The target is 3-oxoacyl-ACP reductase, or a domain of it: MLPPKTVVISGGSKGLGAAMISAFLNKGYRVATFSRQSNGFITQQQLSNTNFFYWESVDANDLSKIKSFVNNVNSKFGHIDILINNIARLAEGLLVFSSDNEIISLLNTNILAPIILTRECSKSMLKRNTGVILNVSSINAIKGHKGVSLYSATKAALDGMTRSLAREFGPANIRINSLVPGFFDSDMVSYLSENRRKQILKRTPIGRLSKIEEISKVALFICSEEAAFITGQNIVVDGGISC

The starting binder is a nanobody, numbered sequentially along its chain: EVQLVESGGGLVQAGGSLRLFCAASGFTFKHYTDAWLRQAPGKRREWVADIDSGGRTEYADSVKDRFTISRDNAKNTVSLQMNSLKPEDTAIYFCARVAYERVPSNGNLRQVKGYWGQGTQVTVSS

Backbone model:
Amino acid sequence: MLPPKTVVISGGSKGLGAAMISAFLNKGYRVATFSRQSNGFITQQQLSNTNFFYWESVDANDLSKIKSFVNNVNSKFGHIDILINNIARLAEGLLVFSSDNEIISLLNTNILAPIILTRECSKSMLKRNTGVILNVSSINAIKGHKGVSLYSATKAALDGMTRSLAREFGPANIRINSLVPGFFDSDMVSYLSENRRKQILKRTPIGRLSKIEEISKVALFICSEEAAFITGQNIVVDGGISC
Amino acid sequence: EVQLVESGGGLVQAGGSLRLFCAASGFTFKHYTDAWLRQAPGKRREWVADIDSGGRTEYADSVKDRFTISRDNAKNTVSLQMNSLKPEDTAIYFCARVAYERVPSNGNLRQVKGYWGQGTQVTVSS
Repeated sequence: MLPPKTVVISGGSKGLGAAMISAFLNKGYRVATFSRQSNGFITQQQLSNTNFFYWESVDANDLSKIKSFVNNVNSKFGHIDILINNIARLAEGLLVFSSDNEIISLLNTNILAPIILTRECSKSMLKRNTGVILNVSSINAIKGHKGVSLYSATKAALDGMTRSLAREFGPANIRINSLVPGFFDSDMVSYLSENRRKQILKRTPIGRLSKIEEISKVALFICSEEAAFITGQNIVVDGGISC
Repeated sequence: EVQLVESGGGLVQAGGSLRLFCAASGFTFKHYTDAWLRQAPGKRREWVADIDSGGRTEYADSVKDRFTISRDNAKNTVSLQMNSLKPEDTAIYFCARVAYERVPSNGNLRQVKGYWGQGTQVTVSS
């Protein structure tokens, strides 16, 4: 009997990360994640999925600890088959008011952590000549909005990495894509004003926010063998708002 | 031998209160989280509340402001005060503990093992 596949999902304690963890665990994958702190979702997975779930307390701003986390996952589960770069901070505000420390922190979390995770996880994938990488991007990387310039820059960086690494990893039977979600009900969207939410609904052809499960199911598909001919792509799941 | 033993369950009228207790024994870990979970008939087990070794608490939205988790370190007990009970709170309530260790290479906390009690029935009549 072959061992279950192992998925690393960064930033899995809430929101889309938690939804993806649940989706992969329900399909029989082993899942490893990190966050700065534990919470009720992490505790529940640790208790309910003990041999299939792994968590460490990691601050994404501490890049050296990300390398150690990947080593520990390889020790625990033997190998890594799938990486989902989901960790991100939303940063909203006019660029002119952004402090150097806020900018550096955002770049560390949204760009450097995914780069280090990808480098370290791909070592296992290259050795085994198999793997899947999914970068969680944003429609803000492809359609401009006032007040999210730094966030948009960080997500666009992931999209550029997706295209370049698809060419590097293709010969090694490793696929890499960007998942580009629009607006869905989560803690990250809850900060939006009622007026802003109304504008989003009005401009969305489907006429509603996504359910978070609609995004996590697409992630599961893209990472499955059914998506074997999809690499280097932006897969937009936004109800049509950016079309 | 690690043991978690629940008590305090029973039948209560809607709007009433109950206090559950969990006695822990046989633990030597410095880092851990105690939790209460519940399982209603025909439903999956769901997380209700937890408290870590430093005293930080968290609650499920469905019980926030009605339930209070607390720990008495001298007695090795964890309790769940349940106020304003509703029929939908009817379930078997389980005490659980997740033990952690510090990873030698980086000092991060990682899980070691989870432990479960046997459960105690709480029934809320309408």

All structures and binding effects described here are computed predictions, and none is an experimental result.

The first design, E58I in the binder's CDR2, is predicted to bind better than the starting sequence. The glutamate rests against target N39 and hydrogen bonds to the backbone of target G40. Isoleucine keeps the N39 contact and gives up the bond, which suggests that packing matters more here than a charged group. Elsewhere, binder W47 gains contact with target T43, and binder Q111 gains a hydrogen bond to the backbone of target W55. This design becomes the template, the sequence on which further changes are made and against which they are judged.

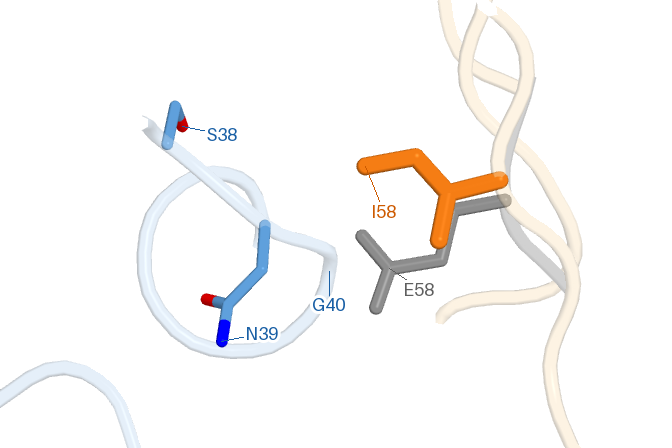
E58I, with the old side chain in gray, the new one in orange, and target S38, N39 and G40 in blue. In every panel, a dashed line is a polar contact in that particular model; only those that persist from model to model count as bonds in the text.

Q111P, in CDR3, comes out behind in the prediction. The glutamine hydrogen bonds to target Q46 and to the backbone of target strand residues F53 and W55, while lying against Q46 and Y54. Proline retains only the packing against Q46. Its ring has no polar group to offer, so the lost hydrogen bonds are the likely cost.

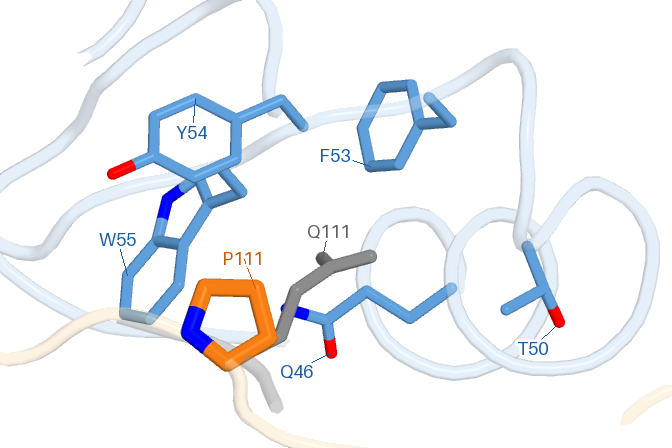
Q111P beside target Q46, F53, Y54 and W55.

L109P is predicted to be damaging. In the template, this CDR3 leucine uses its backbone to hydrogen bond with target S57, including a main-chain pairing of the kind that joins β-strands. The proline design cannot be placed on the target with confidence. Proline lacks a backbone NH and restricts the shape of the chain, and either property could disrupt that pairing.

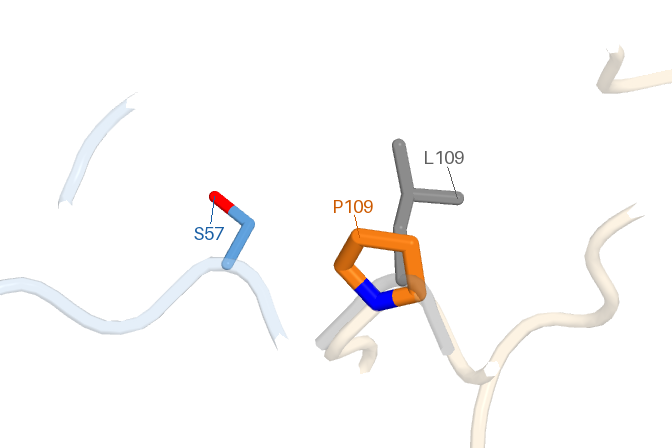
L109P next to target S57.

A35D, in CDR1, is computed to be strongly unfavorable. The alanine only grazes T43 on a target helix, and no reliable complex emerges with aspartate. A plausible reading is that this spot has little room or access to water, making a larger, charged side chain costly to bury.

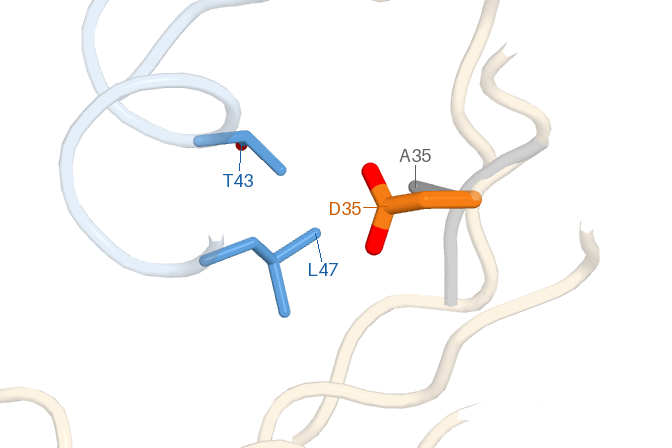
A35D with target T43 and L47.

The CDR3 change G114F underperforms the template by a wide margin in silico. The glycine makes only faint contact with target L47, and the phenylalanine design has no dependable bound arrangement. Although an aromatic ring can pack well against leucine, there may be no space for one here, or the loop may need a backbone conformation that glycine adopts more easily.

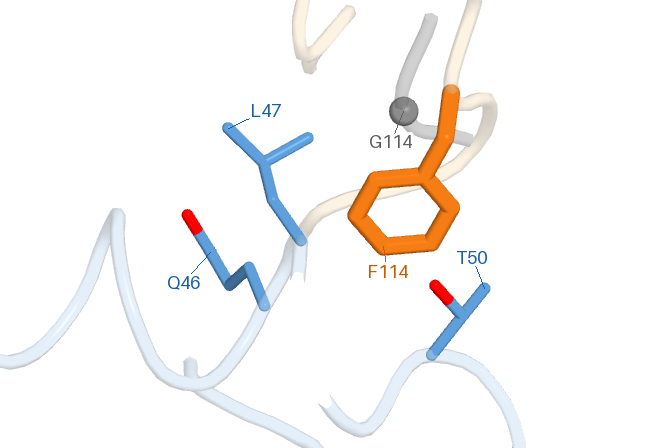
G114F near target Q46, L47 and T50.

V103I, also in CDR3, is predicted to be tolerated, scoring about level with the template. Both valine and isoleucine just brush target E56 and N72, so the extra carbon appears to find nothing useful to do. The template keeps V103.

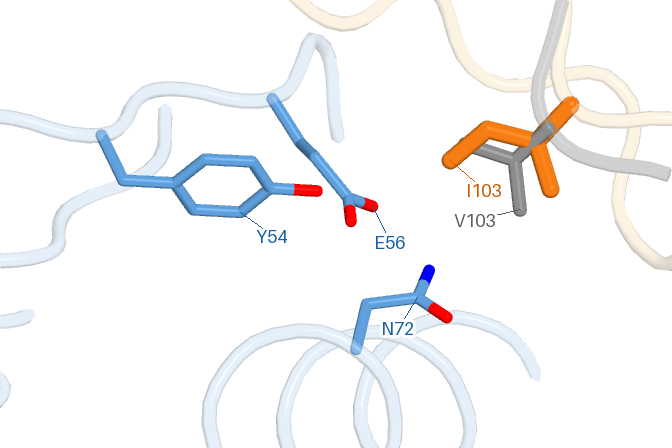
V103I alongside target Y54, E56 and N72.

With V98P, the nanobody is predicted to bind far worse. This CDR3 valine sits against Q46 and L47 of the target helix, whereas the placement of the proline design is uncertain. Proline is also nonpolar, but its ring folds back onto the backbone, so it probably cannot reproduce valine's branched packing surface. It may distort the base of the loop as well.

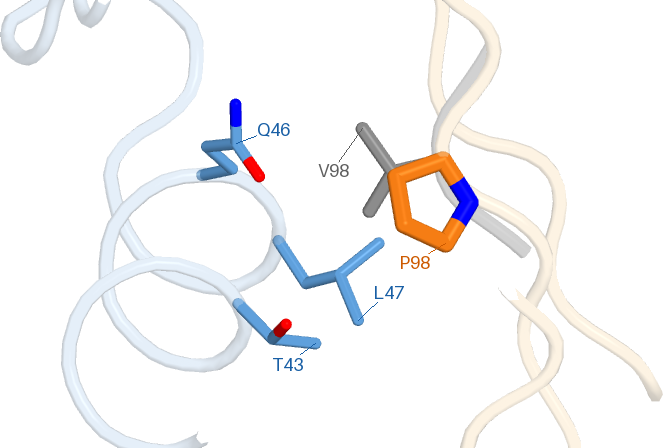
V98P with target T43, Q46 and L47.

N108L comes out far behind in the prediction. The CDR3 asparagine hydrogen bonds to target E56 and lies against target S57 and K65. With leucine there is no trustworthy model of the complex to inspect. A bulky nonpolar group that cannot hydrogen bond seems a poor match for these polar and charged neighbors.

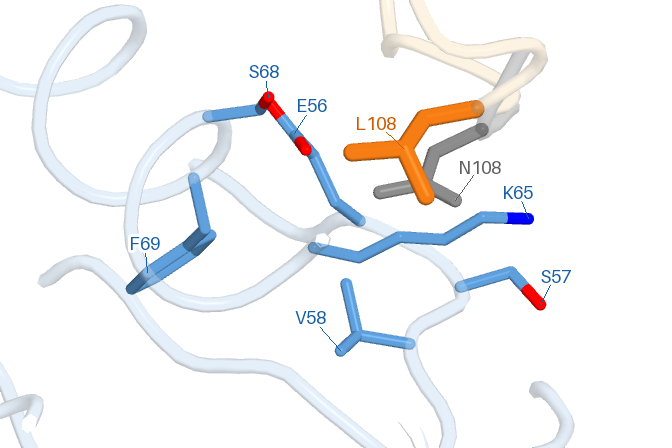
N108L among target E56, S57, V58, K65, S68 and F69.

V98A is predicted to be severely damaging. Alanine lacks the two methyl groups with which valine reaches target Q46 and L47, and the design yields no confident binding geometry. Because alanine is easy on the backbone and still fares badly, lost packing is the simplest explanation that covers both it and V98P.

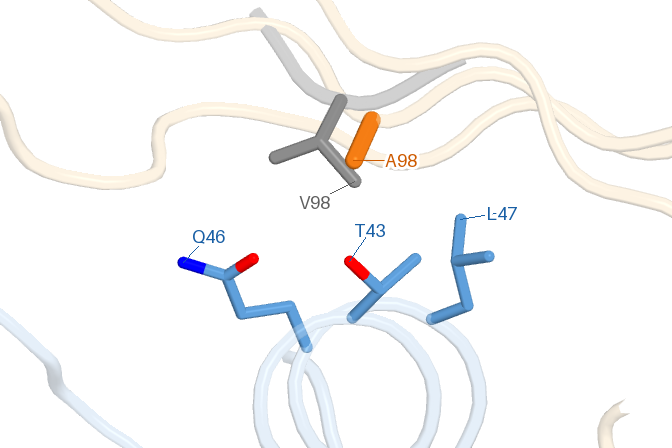
V98A facing target T43, Q46 and L47.

A96Y is computed to be highly unfavorable. The alanine, at the base of CDR3, sets its methyl group against target L47, and how the tyrosine design would dock is unresolved. Binder V98 and W116 also gather around L47, so a large ring probably crowds a space that is already filled.

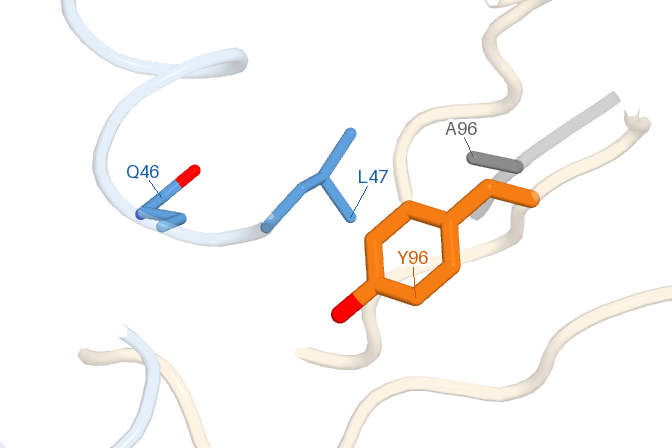
A96Y beside target Q46 and L47.

R110N, in CDR3, underperforms in silico. Arginine lies along target Y54 and E56, and asparagine touches the same two residues, but neighboring binder Q111 loses its hydrogen bond to the backbone of target W55. The long arginine may help hold this segment against the target strand, and its positive charge may complement E56.

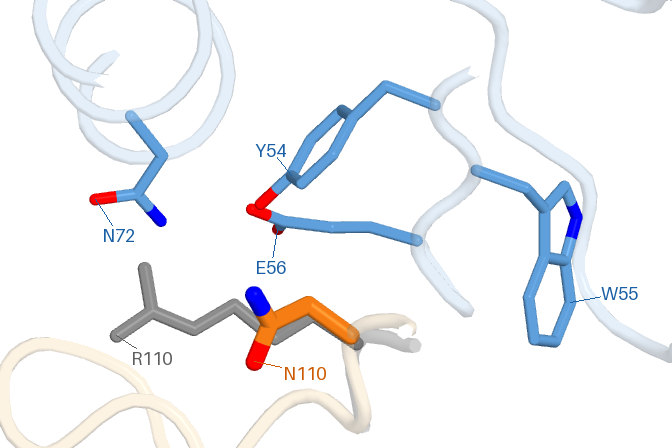
R110N with target Y54, W55, E56 and N72.

The N108F design is predicted to bind much worse than the template, which still carries only E58I. Phenylalanine cannot make the asparagine's hydrogen bond to target E56, and the modelled complex is too uncertain to show new contacts. Taken with N108L, this suggests that large hydrophobic side chains do not suit the position.

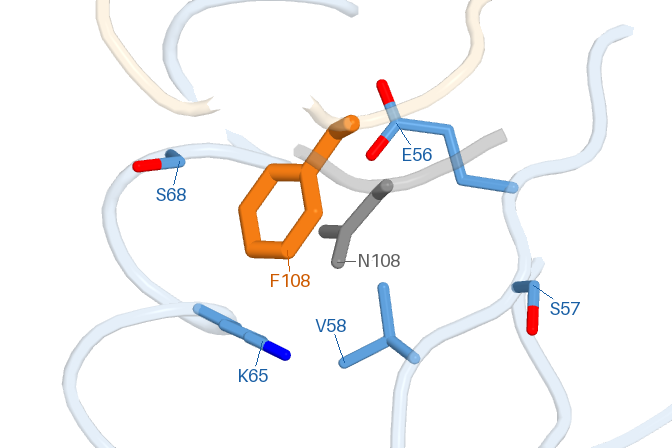
N108F among target E56, S57, V58, K65 and S68.

V103N is computed to be roughly neutral. Where valine hardly reaches target E56 and N72, asparagine hydrogen bonds to both. The new bonds may merely replace ones these groups would otherwise make with water, a common reason why added polar contacts bring no net gain. The change is not carried forward.

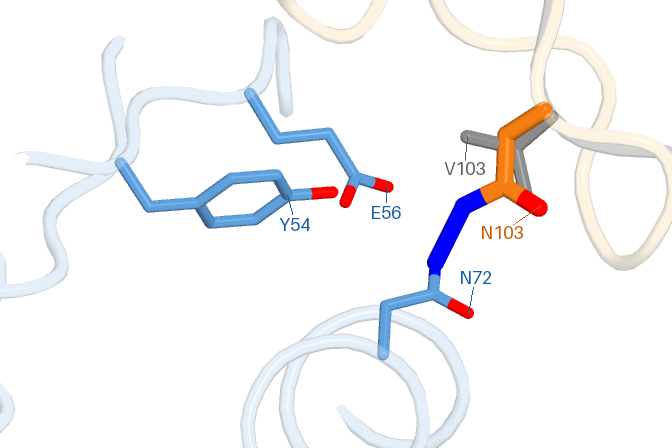
V103N near target Y54, E56 and N72.

N108S is predicted to be strongly advantageous. The asparagine's hydrogen bond to target E56 and its packing against target S57 and K65 give way to a hydrogen bond from serine to the S57 backbone. Binder N106 also loses its packing against target S68, so the gain does not come from more extensive contact. Considering leucine and phenylalanine too, the position seems to prefer a small polar side chain that can sit close to the strand and bond to its main chain. N108S joins E58I in the template.

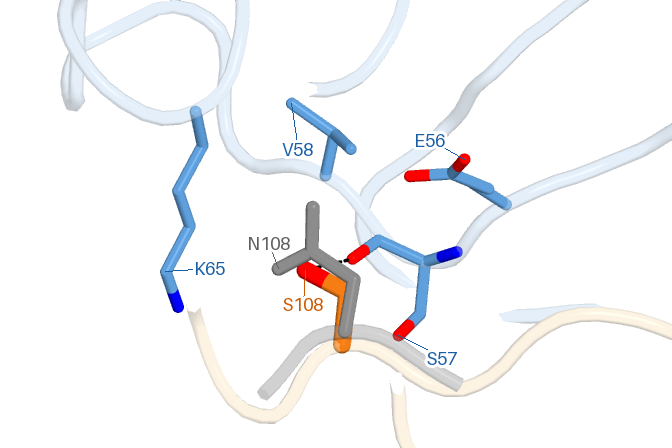
N108S with target E56, S57, V58 and K65.

Q111N comes out ahead of this new template in the prediction. Asparagine, one carbon shorter, gives up the hydrogen bond to target Q46 and the contact with target Y54. It still packs against Q46 and bonds to the backbone of target F53 and W55, and it adds a main-chain pairing with W55. Binder V103 also settles against target E56. The shorter side chain plausibly lets the loop draw nearer to the strand while preserving the amide that proline lacks. The change is kept.

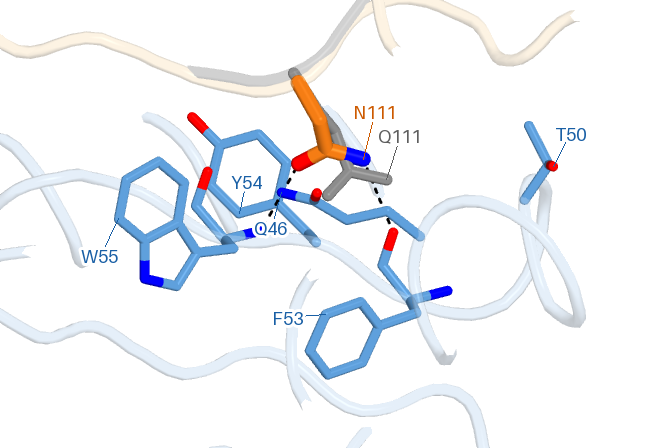
Q111N beside target Q46, F53, Y54 and W55.

The best design overall combines E58I, N108S and Q111N. Its interface is modelled with confidence, and it is predicted to bind far better than the starting nanobody.

Its sequence is: EVQLVESGGGLVQAGGSLRLFCAASGFTFKHYTDAWLRQAPGKRREWVADIDSGGRTIYADSVKDRFTISRDNAKNTVSLQMNSLKPEDTAIYFCARVAYERVPSNGSLRNVKGYWGQGTQVTVSS

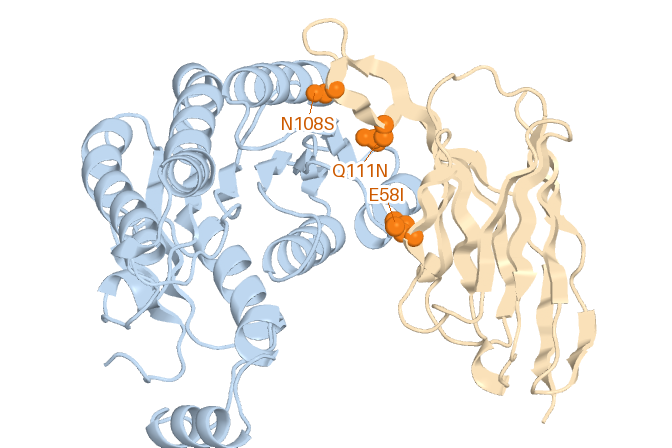
The whole final complex, with the target in pale blue, the binder in pale orange, and side chains that differ from the start as orange spheres.

The predictions favor a binder that engages two neighboring features of this target. One is the strand from F53 to S57, which CDR3 holds largely through hydrogen bonds to the target backbone. Here the preferred binder residues are a small polar serine at 108, a residue with a free backbone NH at 109, arginine over asparagine at 110, and a short amide at 111. The other is the helix bearing T43, Q44, Q46 and L47. It is best served by closely fitted nonpolar binder residues, a small A96 and a branched V98, with A35 and G114 left small. Binder W47, D50, Y100 and W116 also contact this helix, although no design tests them. Beside target N39, isoleucine is favored over glutamate at binder position 58, while position 103 accepts valine, isoleucine or asparagine about equally.

On the binder, the predictions argue against proline at 98, 109 or 111, aromatic bulk at 96 or 114, aspartate at 35, large hydrophobic groups at 108, and trimming V98 to alanine.